# Fitting a helical minibinder to glutamate 5-kinase

A tyrosine in a loop of glutamate 5-kinase, from the Terrabacteria group, meets both helices of a 69-residue minibinder. Nearby, the target offers charged loops and a helix bearing aromatic side chains.

Target sequence: MGTRFFSRDQGLGAFKLWLLHGKPVSGRVYVDEGAARAVCCNASLLPVGITGVEGSFSAGDAVSVCDQEGRELARGIVDYSSEELEAVKGLRSQEAAEVLPHTSPDAIHRDYLVLVE

Starting binder: SVAEQLEEALRELGRQFERAYRHHRRRRLRARGGAELARIKADYERRLARHYETYVRGAARILREAAQQ

The two are predicted to dock like this:
Amino acid sequence: MGTRFFSRDQGLGAFKLWLLHGKPVSGRVYVDEGAARAVCCNASLLPVGITGVEGSFSAGDAVSVCDQEGRELARGIVDYSSEELEAVKGLRSQEAAEVLPHTSPDAIHRDYLVLVE
Amino acid sequence: SVAEQLEEALRELGRQFERAYRHHRRRRLRARGGAELARIKADYERRLARHYETYVRGAARILREAAQQ
């Protein structure tokens, strides 16, 4: 009888620990107060809540998610390049879809977002 | 050294996690509904678990071989 050593939950947990401690971040994303609270309550980060973008990155890279004072709240895998995020930051979903029609509504999905604290 | 071997094993795990995420993203963007999205997410989580298992086994092998000299 074969037993797998690791479940799906353990795999996702290992991924999140790797994101927090093992993967270098390629940039920073600054968020407004509402988005900061939402992220701390296990919500995805939407473009509308983004106020600034720093660094050069591609979709699939890790970034720091920071409040307006620059304090790191979380790390996450972005679904957008830095150029794409600059184009859609602050825009509501309908407006963002007009600018970038084949992207996810989430800038960072909650499953790929890990709180630093 | 053992430390260098373990660090390389962790970097390889990271590369596999990145590849898994890019594959997952492509599937998610093409998906046509919640049932398909749920299957895609489950497949992704299983792939992460397989990569992590491979890493753990490799790290254990490195440590075992070092202990044998």

Each trial makes one or more replacements in the best design so far. All structures and binding effects are computed rather than measured, so they may be mistaken.

## The target's aromatic side chains

Problem 1. Characterise the predicted binding outcome of F17R.

Solution. Binding is impaired. In the binder's first helix, Phe17 rests against the target's Ala14, Phe15 and Trp18, whereas the arginine variant cannot be placed reliably. This nonpolar patch probably accommodates a charge poorly.

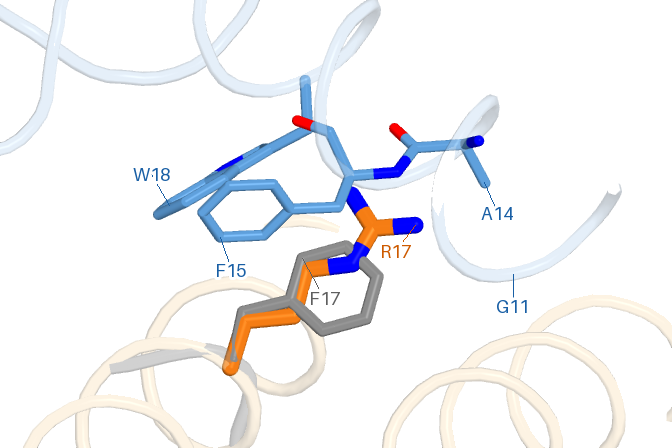
F17R laid onto the earlier pose, with the old side chain gray, the new one orange, and target residues including Ala14, Phe15 and Trp18 blue. Throughout, dashed lines are the polar contacts of just the one model drawn; only those that persist from model to model count as bonds in the text.

Problem 2. What does E53V do to the modelled strength of the complex?

Solution. Nothing notable, so the binder keeps Glu53. Either side chain touches target Phe6 from the second helix, suggesting that this contact needs no charge.

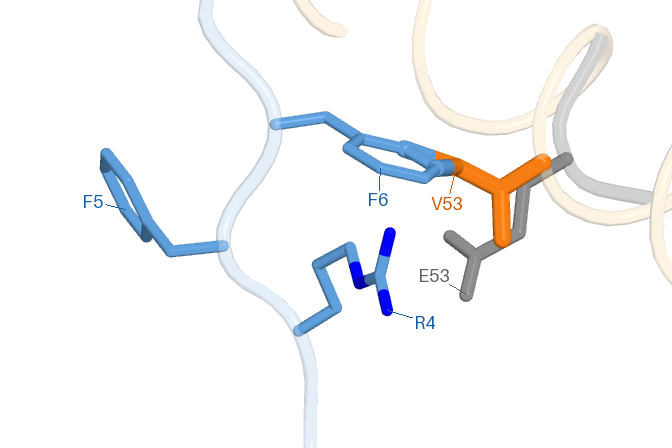
E53V beside target Arg4, Phe5 and Phe6.

Problem 3. Could H24D cost the binder some of its grip?

Solution. No, the predicted grip tightens, and H24D is carried forward. This first-helix position keeps its hydrogen bond to target Tyr112 but stops packing against it. Binder Tyr21 gains a hydrogen bond to the backbone of target Val78, and binder Leu29 reaches target Thr103. The smaller residue may let the helix settle better.

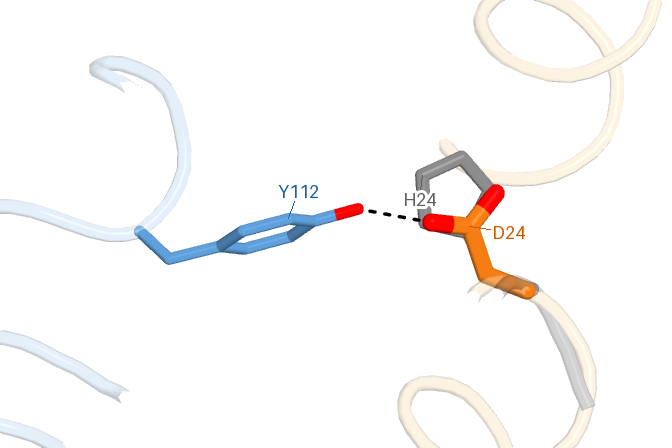
H24D beside target Tyr112.

## The charged loops and the start of the target helix

Problem 4. Do K41R and A49D together help or hurt?

Solution. They are predicted to help, and both second-helix replacements stay. Binder Arg41 preserves the salt bridge to target Asp111, although it approaches the target's positive Arg110. Binder Ala49 only grazes the surface, while Asp49 hydrogen-bonds to the target backbone at Gln10 and Gly11. Aspartate suits the free backbone NH groups at a helix's start, but neither replacement can be credited alone.

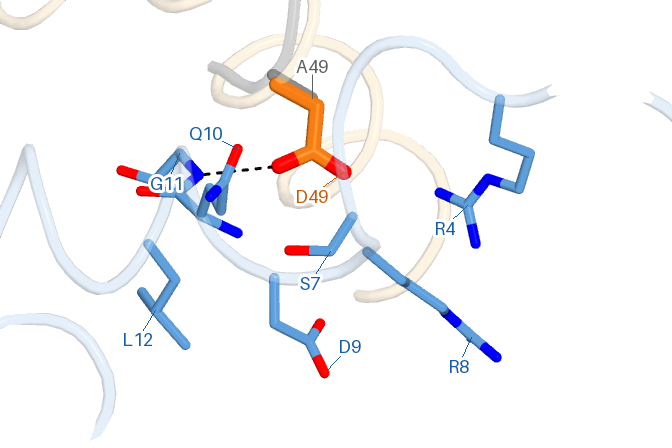
A49D beside the target stretch around Gln10 and Gly11.

Problem 5. Does R28K do anything to binding at all?

Solution. Yes, it strengthens predicted binding and is kept. In the binder's first helix, Arg28 pairs with target Asp79 and touches target Tyr112. Lysine instead pairs with target Asp111 and lies against target His109. Binder Tyr21 and Arg25 lose hydrogen bonds around target Asp79 but gain contacts with target Phe15 and Tyr112 respectively, so the benefit may come from the wider rearrangement.

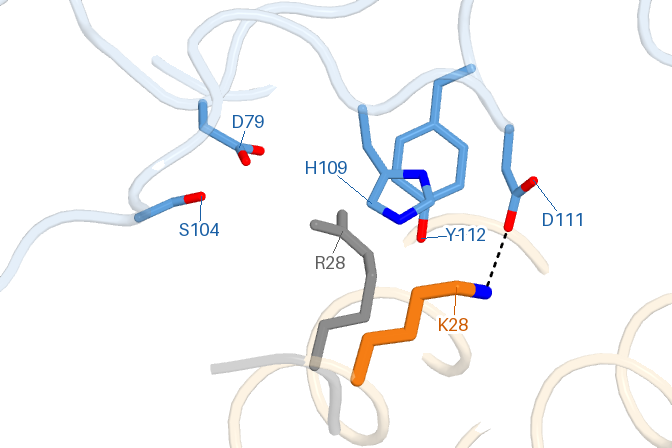
R28K among target Asp79, His109, Asp111 and Tyr112.

Problem 6. Characterise the computed binding outcome of Y52N.

Solution. Binding is greatly impaired. In the binder's second helix, Tyr52 covers the target's Gln10, Gly11 and Ala14. Asparagine still touches the last two and bonds to the backbone of the first, but the binder shifts position. That hydrogen bond apparently cannot replace a broad ring.

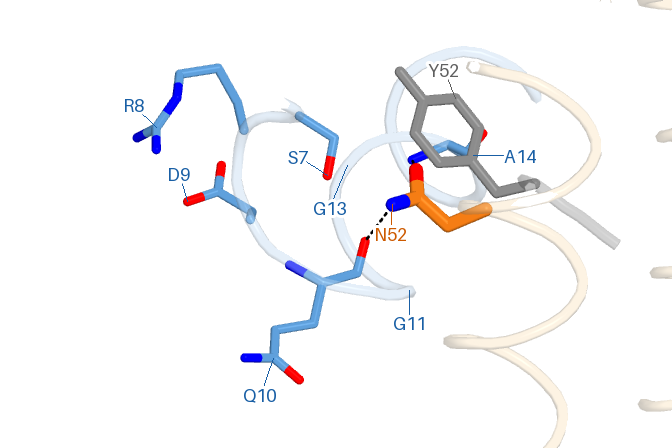
Y52N beside target Gln10, Gly11 and Ala14.

## The hydrophobic patch and its surroundings

Problem 7. What do F17V and D24T do to the strength of the complex?

Solution. They are predicted to weaken it severely, leaving no dependable bound arrangement. Valine may be too small to span the target's Ala14, Phe15 and Trp18, and threonine may disturb the bond to target Tyr112. Their effects cannot be separated here.

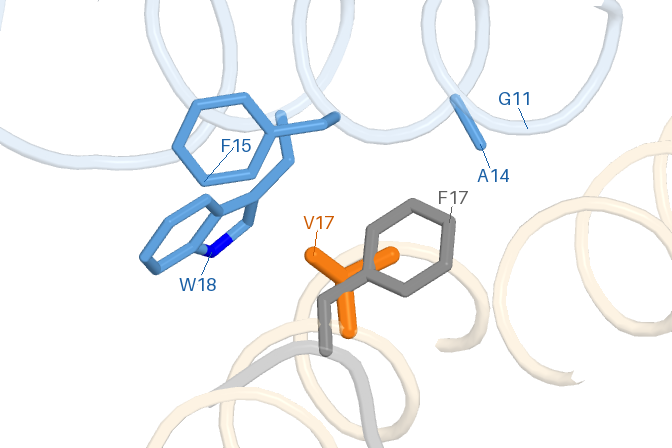
F17V with target Ala14, Phe15 and Trp18.

Problem 8. Could A60E loosen the binder's hold?

Solution. No, the modelled hold stays about as before, and alanine remains. Neither residue makes a lasting target contact from this second-helix position.

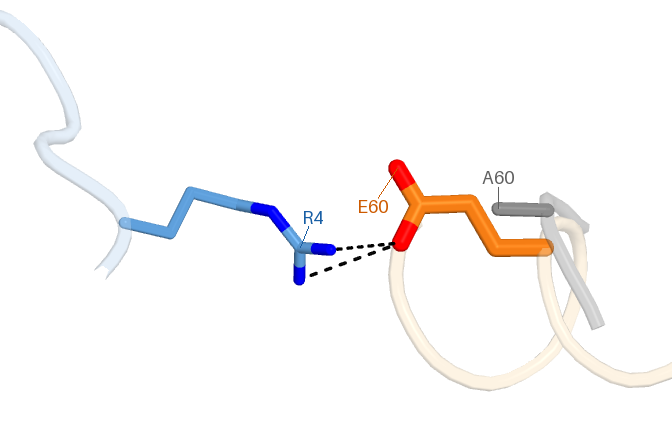
A60E with target Arg4.

Problem 9. Does E18W help or hurt?

Solution. It hurts predicted binding badly. In the binder's first helix, Glu18 touches target Trp18 and forms a salt bridge with target Lys23. Tryptophan contacts both, plus target Ile77, but cannot pair charges. The extra packing seems a poor trade for the salt bridge.

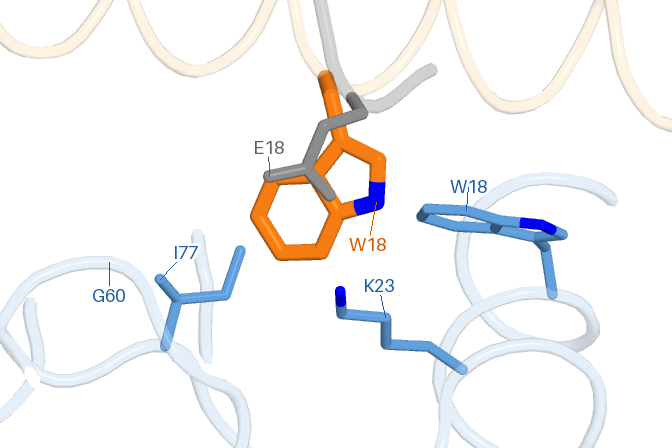
E18W among target Trp18, Lys23 and Ile77.

## The polar contacts along both binder helices

Problem 10. Do D24H and D49L affect binding at all?

Solution. Yes, expected binding is far weaker, and no trustworthy complex emerges. Histidine reverses the favorable replacement beside target Tyr112, while leucine's side chain cannot hydrogen-bond to the backbone of target Gly11. Both may contribute.

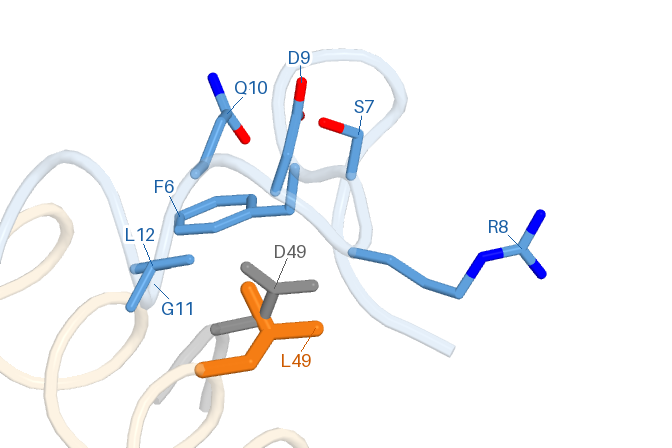
D49L with the target stretch from Phe6 to Leu12.

Problem 11. Characterise the predicted binding outcome of R25T.

Solution. Binding is severely impaired. In the binder's first helix, Arg25 forms a salt bridge with target Asp79, and meets target Tyr112 through packing and a backbone hydrogen bond. With threonine the binder's placement is uncertain, plausibly because this residue lacks both reach and charge.

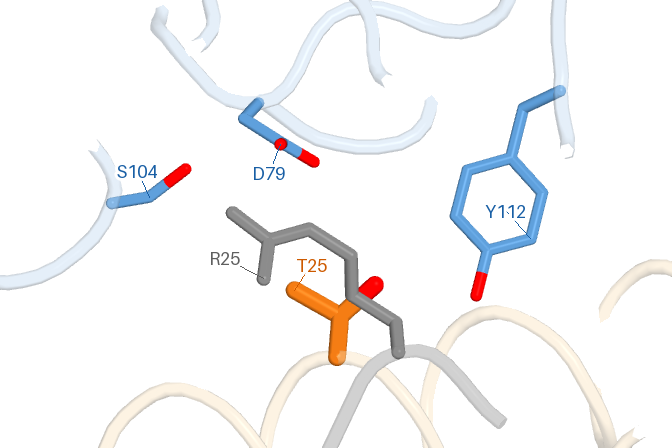
R25T with target Asp79, Ser104 and Tyr112.

Problem 12. What does D49Y do to the computed strength of the complex?

Solution. It weakens it. Tyrosine leans on the target's Ser7 and Gln10 but gives up the backbone bond to target Gly11. Binder Arg25 and Val56 also lose packing. This single replacement suggests that the small hydrogen-bond acceptor is worth more here than bulk.

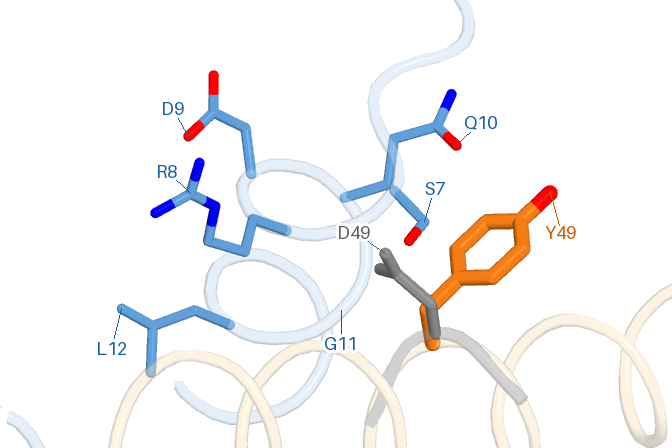
D49Y beside target Ser7, Gln10 and Gly11.

Problem 13. Could R25L with D49N cost the binder some grip?

Solution. Yes, the predicted grip loosens sharply. Binder Asn49 keeps the bond to target Gly11 and adds others to the target's Asp9 and Gln10. Binder Leu25 still touches the target's Asp79 and Tyr112 but forms no salt bridge. Given the R25T result, that loss is the likelier cause, though asparagine may share the blame.

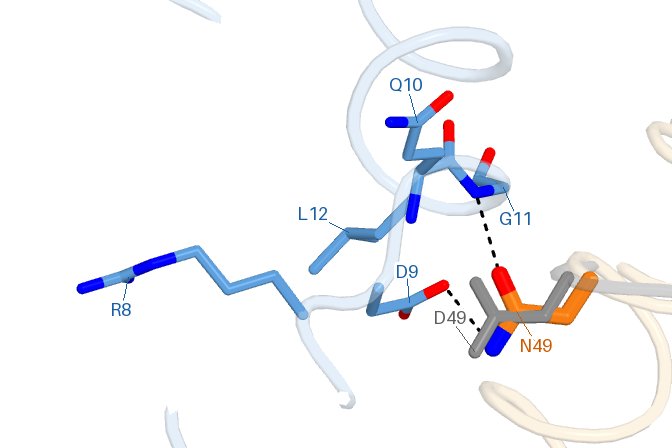
D49N beside target Asp9, Gln10 and Gly11.

## The target's tyrosine loop and neighboring helix

Problem 14. Does K28W help or hurt?

Solution. It hurts modelled binding greatly, and the variant finds no convincing position on the target. Tryptophan cannot reproduce lysine's salt bridge to target Asp111, and it may crowd target His109.

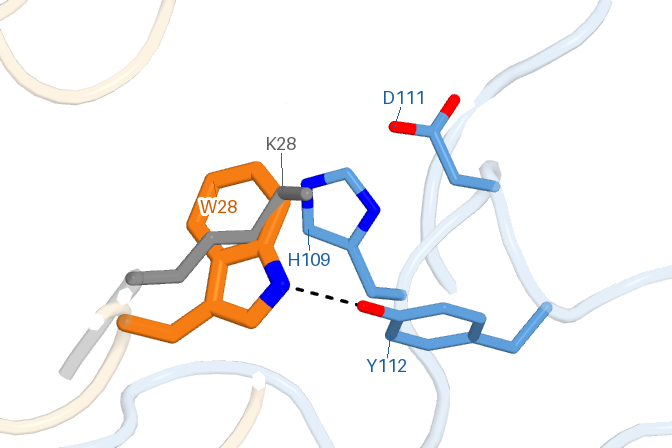
K28W with target His109, Asp111 and Tyr112.

Problem 15. Does Y52M do anything to binding?

Solution. Yes, it weakens predicted binding. Methionine keeps contact with target Ala14 but not with the target's Gln10 and Gly11, and binder Val56 parts from target Phe6. As with asparagine, the ring's breadth appears to be missed.

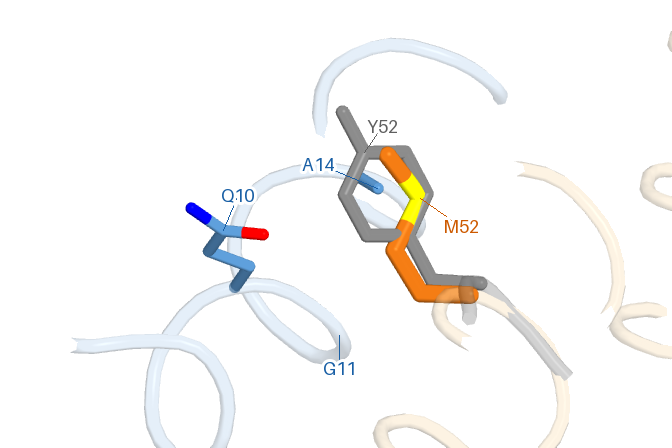
Y52M beside target Gln10, Gly11 and Ala14.

Problem 16. Characterise the expected binding outcome of D24W.

Solution. Binding is greatly impaired, with no reliable structure to inspect. Binder Asp24 hydrogen-bonds to target Tyr112 and, despite the like charge of nearby target Asp111, outperforms both histidine and tryptophan. Space here is probably tight.

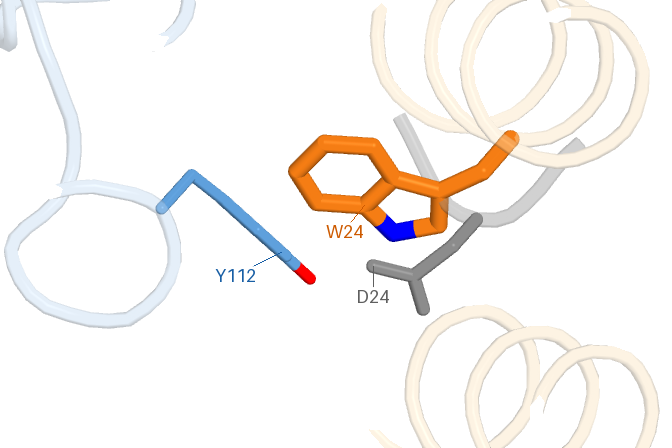
D24W with target Tyr112.

Problem 17. What does Y44F do to the predicted strength of the complex?

Solution. It strengthens it, and the replacement is kept. This second-helix ring stays against target Tyr112 and now also meets target Phe15. Binder Asp24 gains packing with target Tyr112, and binder Arg25 regains a hydrogen bond to the backbone of target Asp79. Losing the hydroxyl probably lets the ring sit more comfortably among aromatic neighbors.

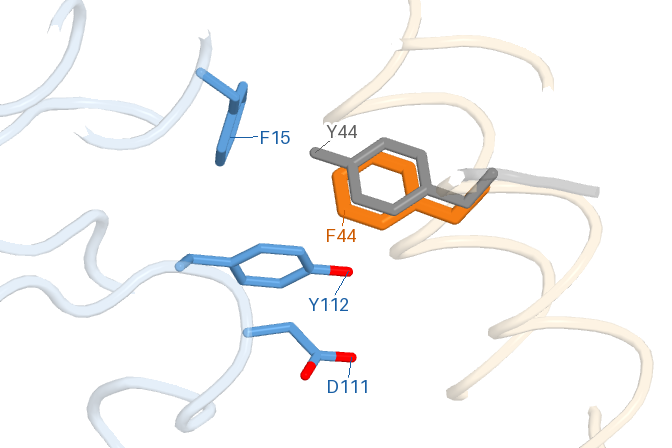
Y44F beside target Phe15, Asp111 and Tyr112.

## The whole interface

The best design overall carries H24D, R28K, K41R, Y44F and A49D, and is predicted to bind far better than the starting binder.

Final binder: SVAEQLEEALRELGRQFERAYRHDRRRKLRARGGAELARIRADFERRLDRHYETYVRGAARILREAAQQ

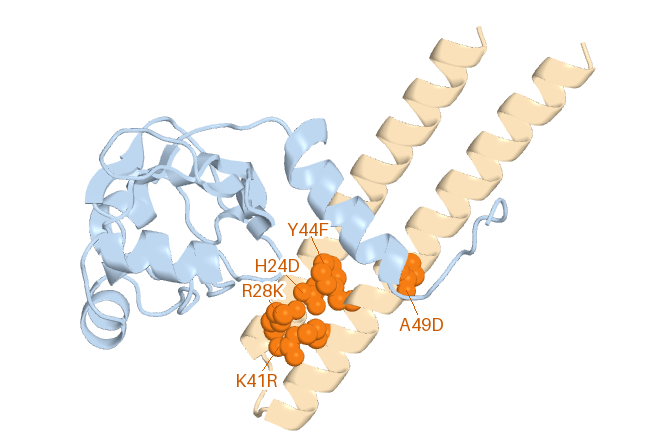
The final complex, with the target pale blue, the binder pale orange and the side chains that differ from the start as orange spheres.

The predictions favor a binder that covers the target helix and tyrosine with largely nonpolar side chains: Phe17, Phe44 and Tyr52, supported by Tyr21 and Leu48, which no trial tests. Around these, they favor long charged residues, with binder Glu18, Arg25 and Lys28 facing target Lys23, Asp79 and Asp111 respectively. Small hydrogen-bond acceptors complete the fit, with binder Asp24 at target Tyr112 and binder Asp49 at the start of the target helix.

Binder positions 53 and 60 each tolerate the one replacement tried. Elsewhere on the binder, the predictions argue against a positive charge at 17, losing the ring at 52, adding bulk at 24 or 49, and trading salt bridges for hydrophobic contact.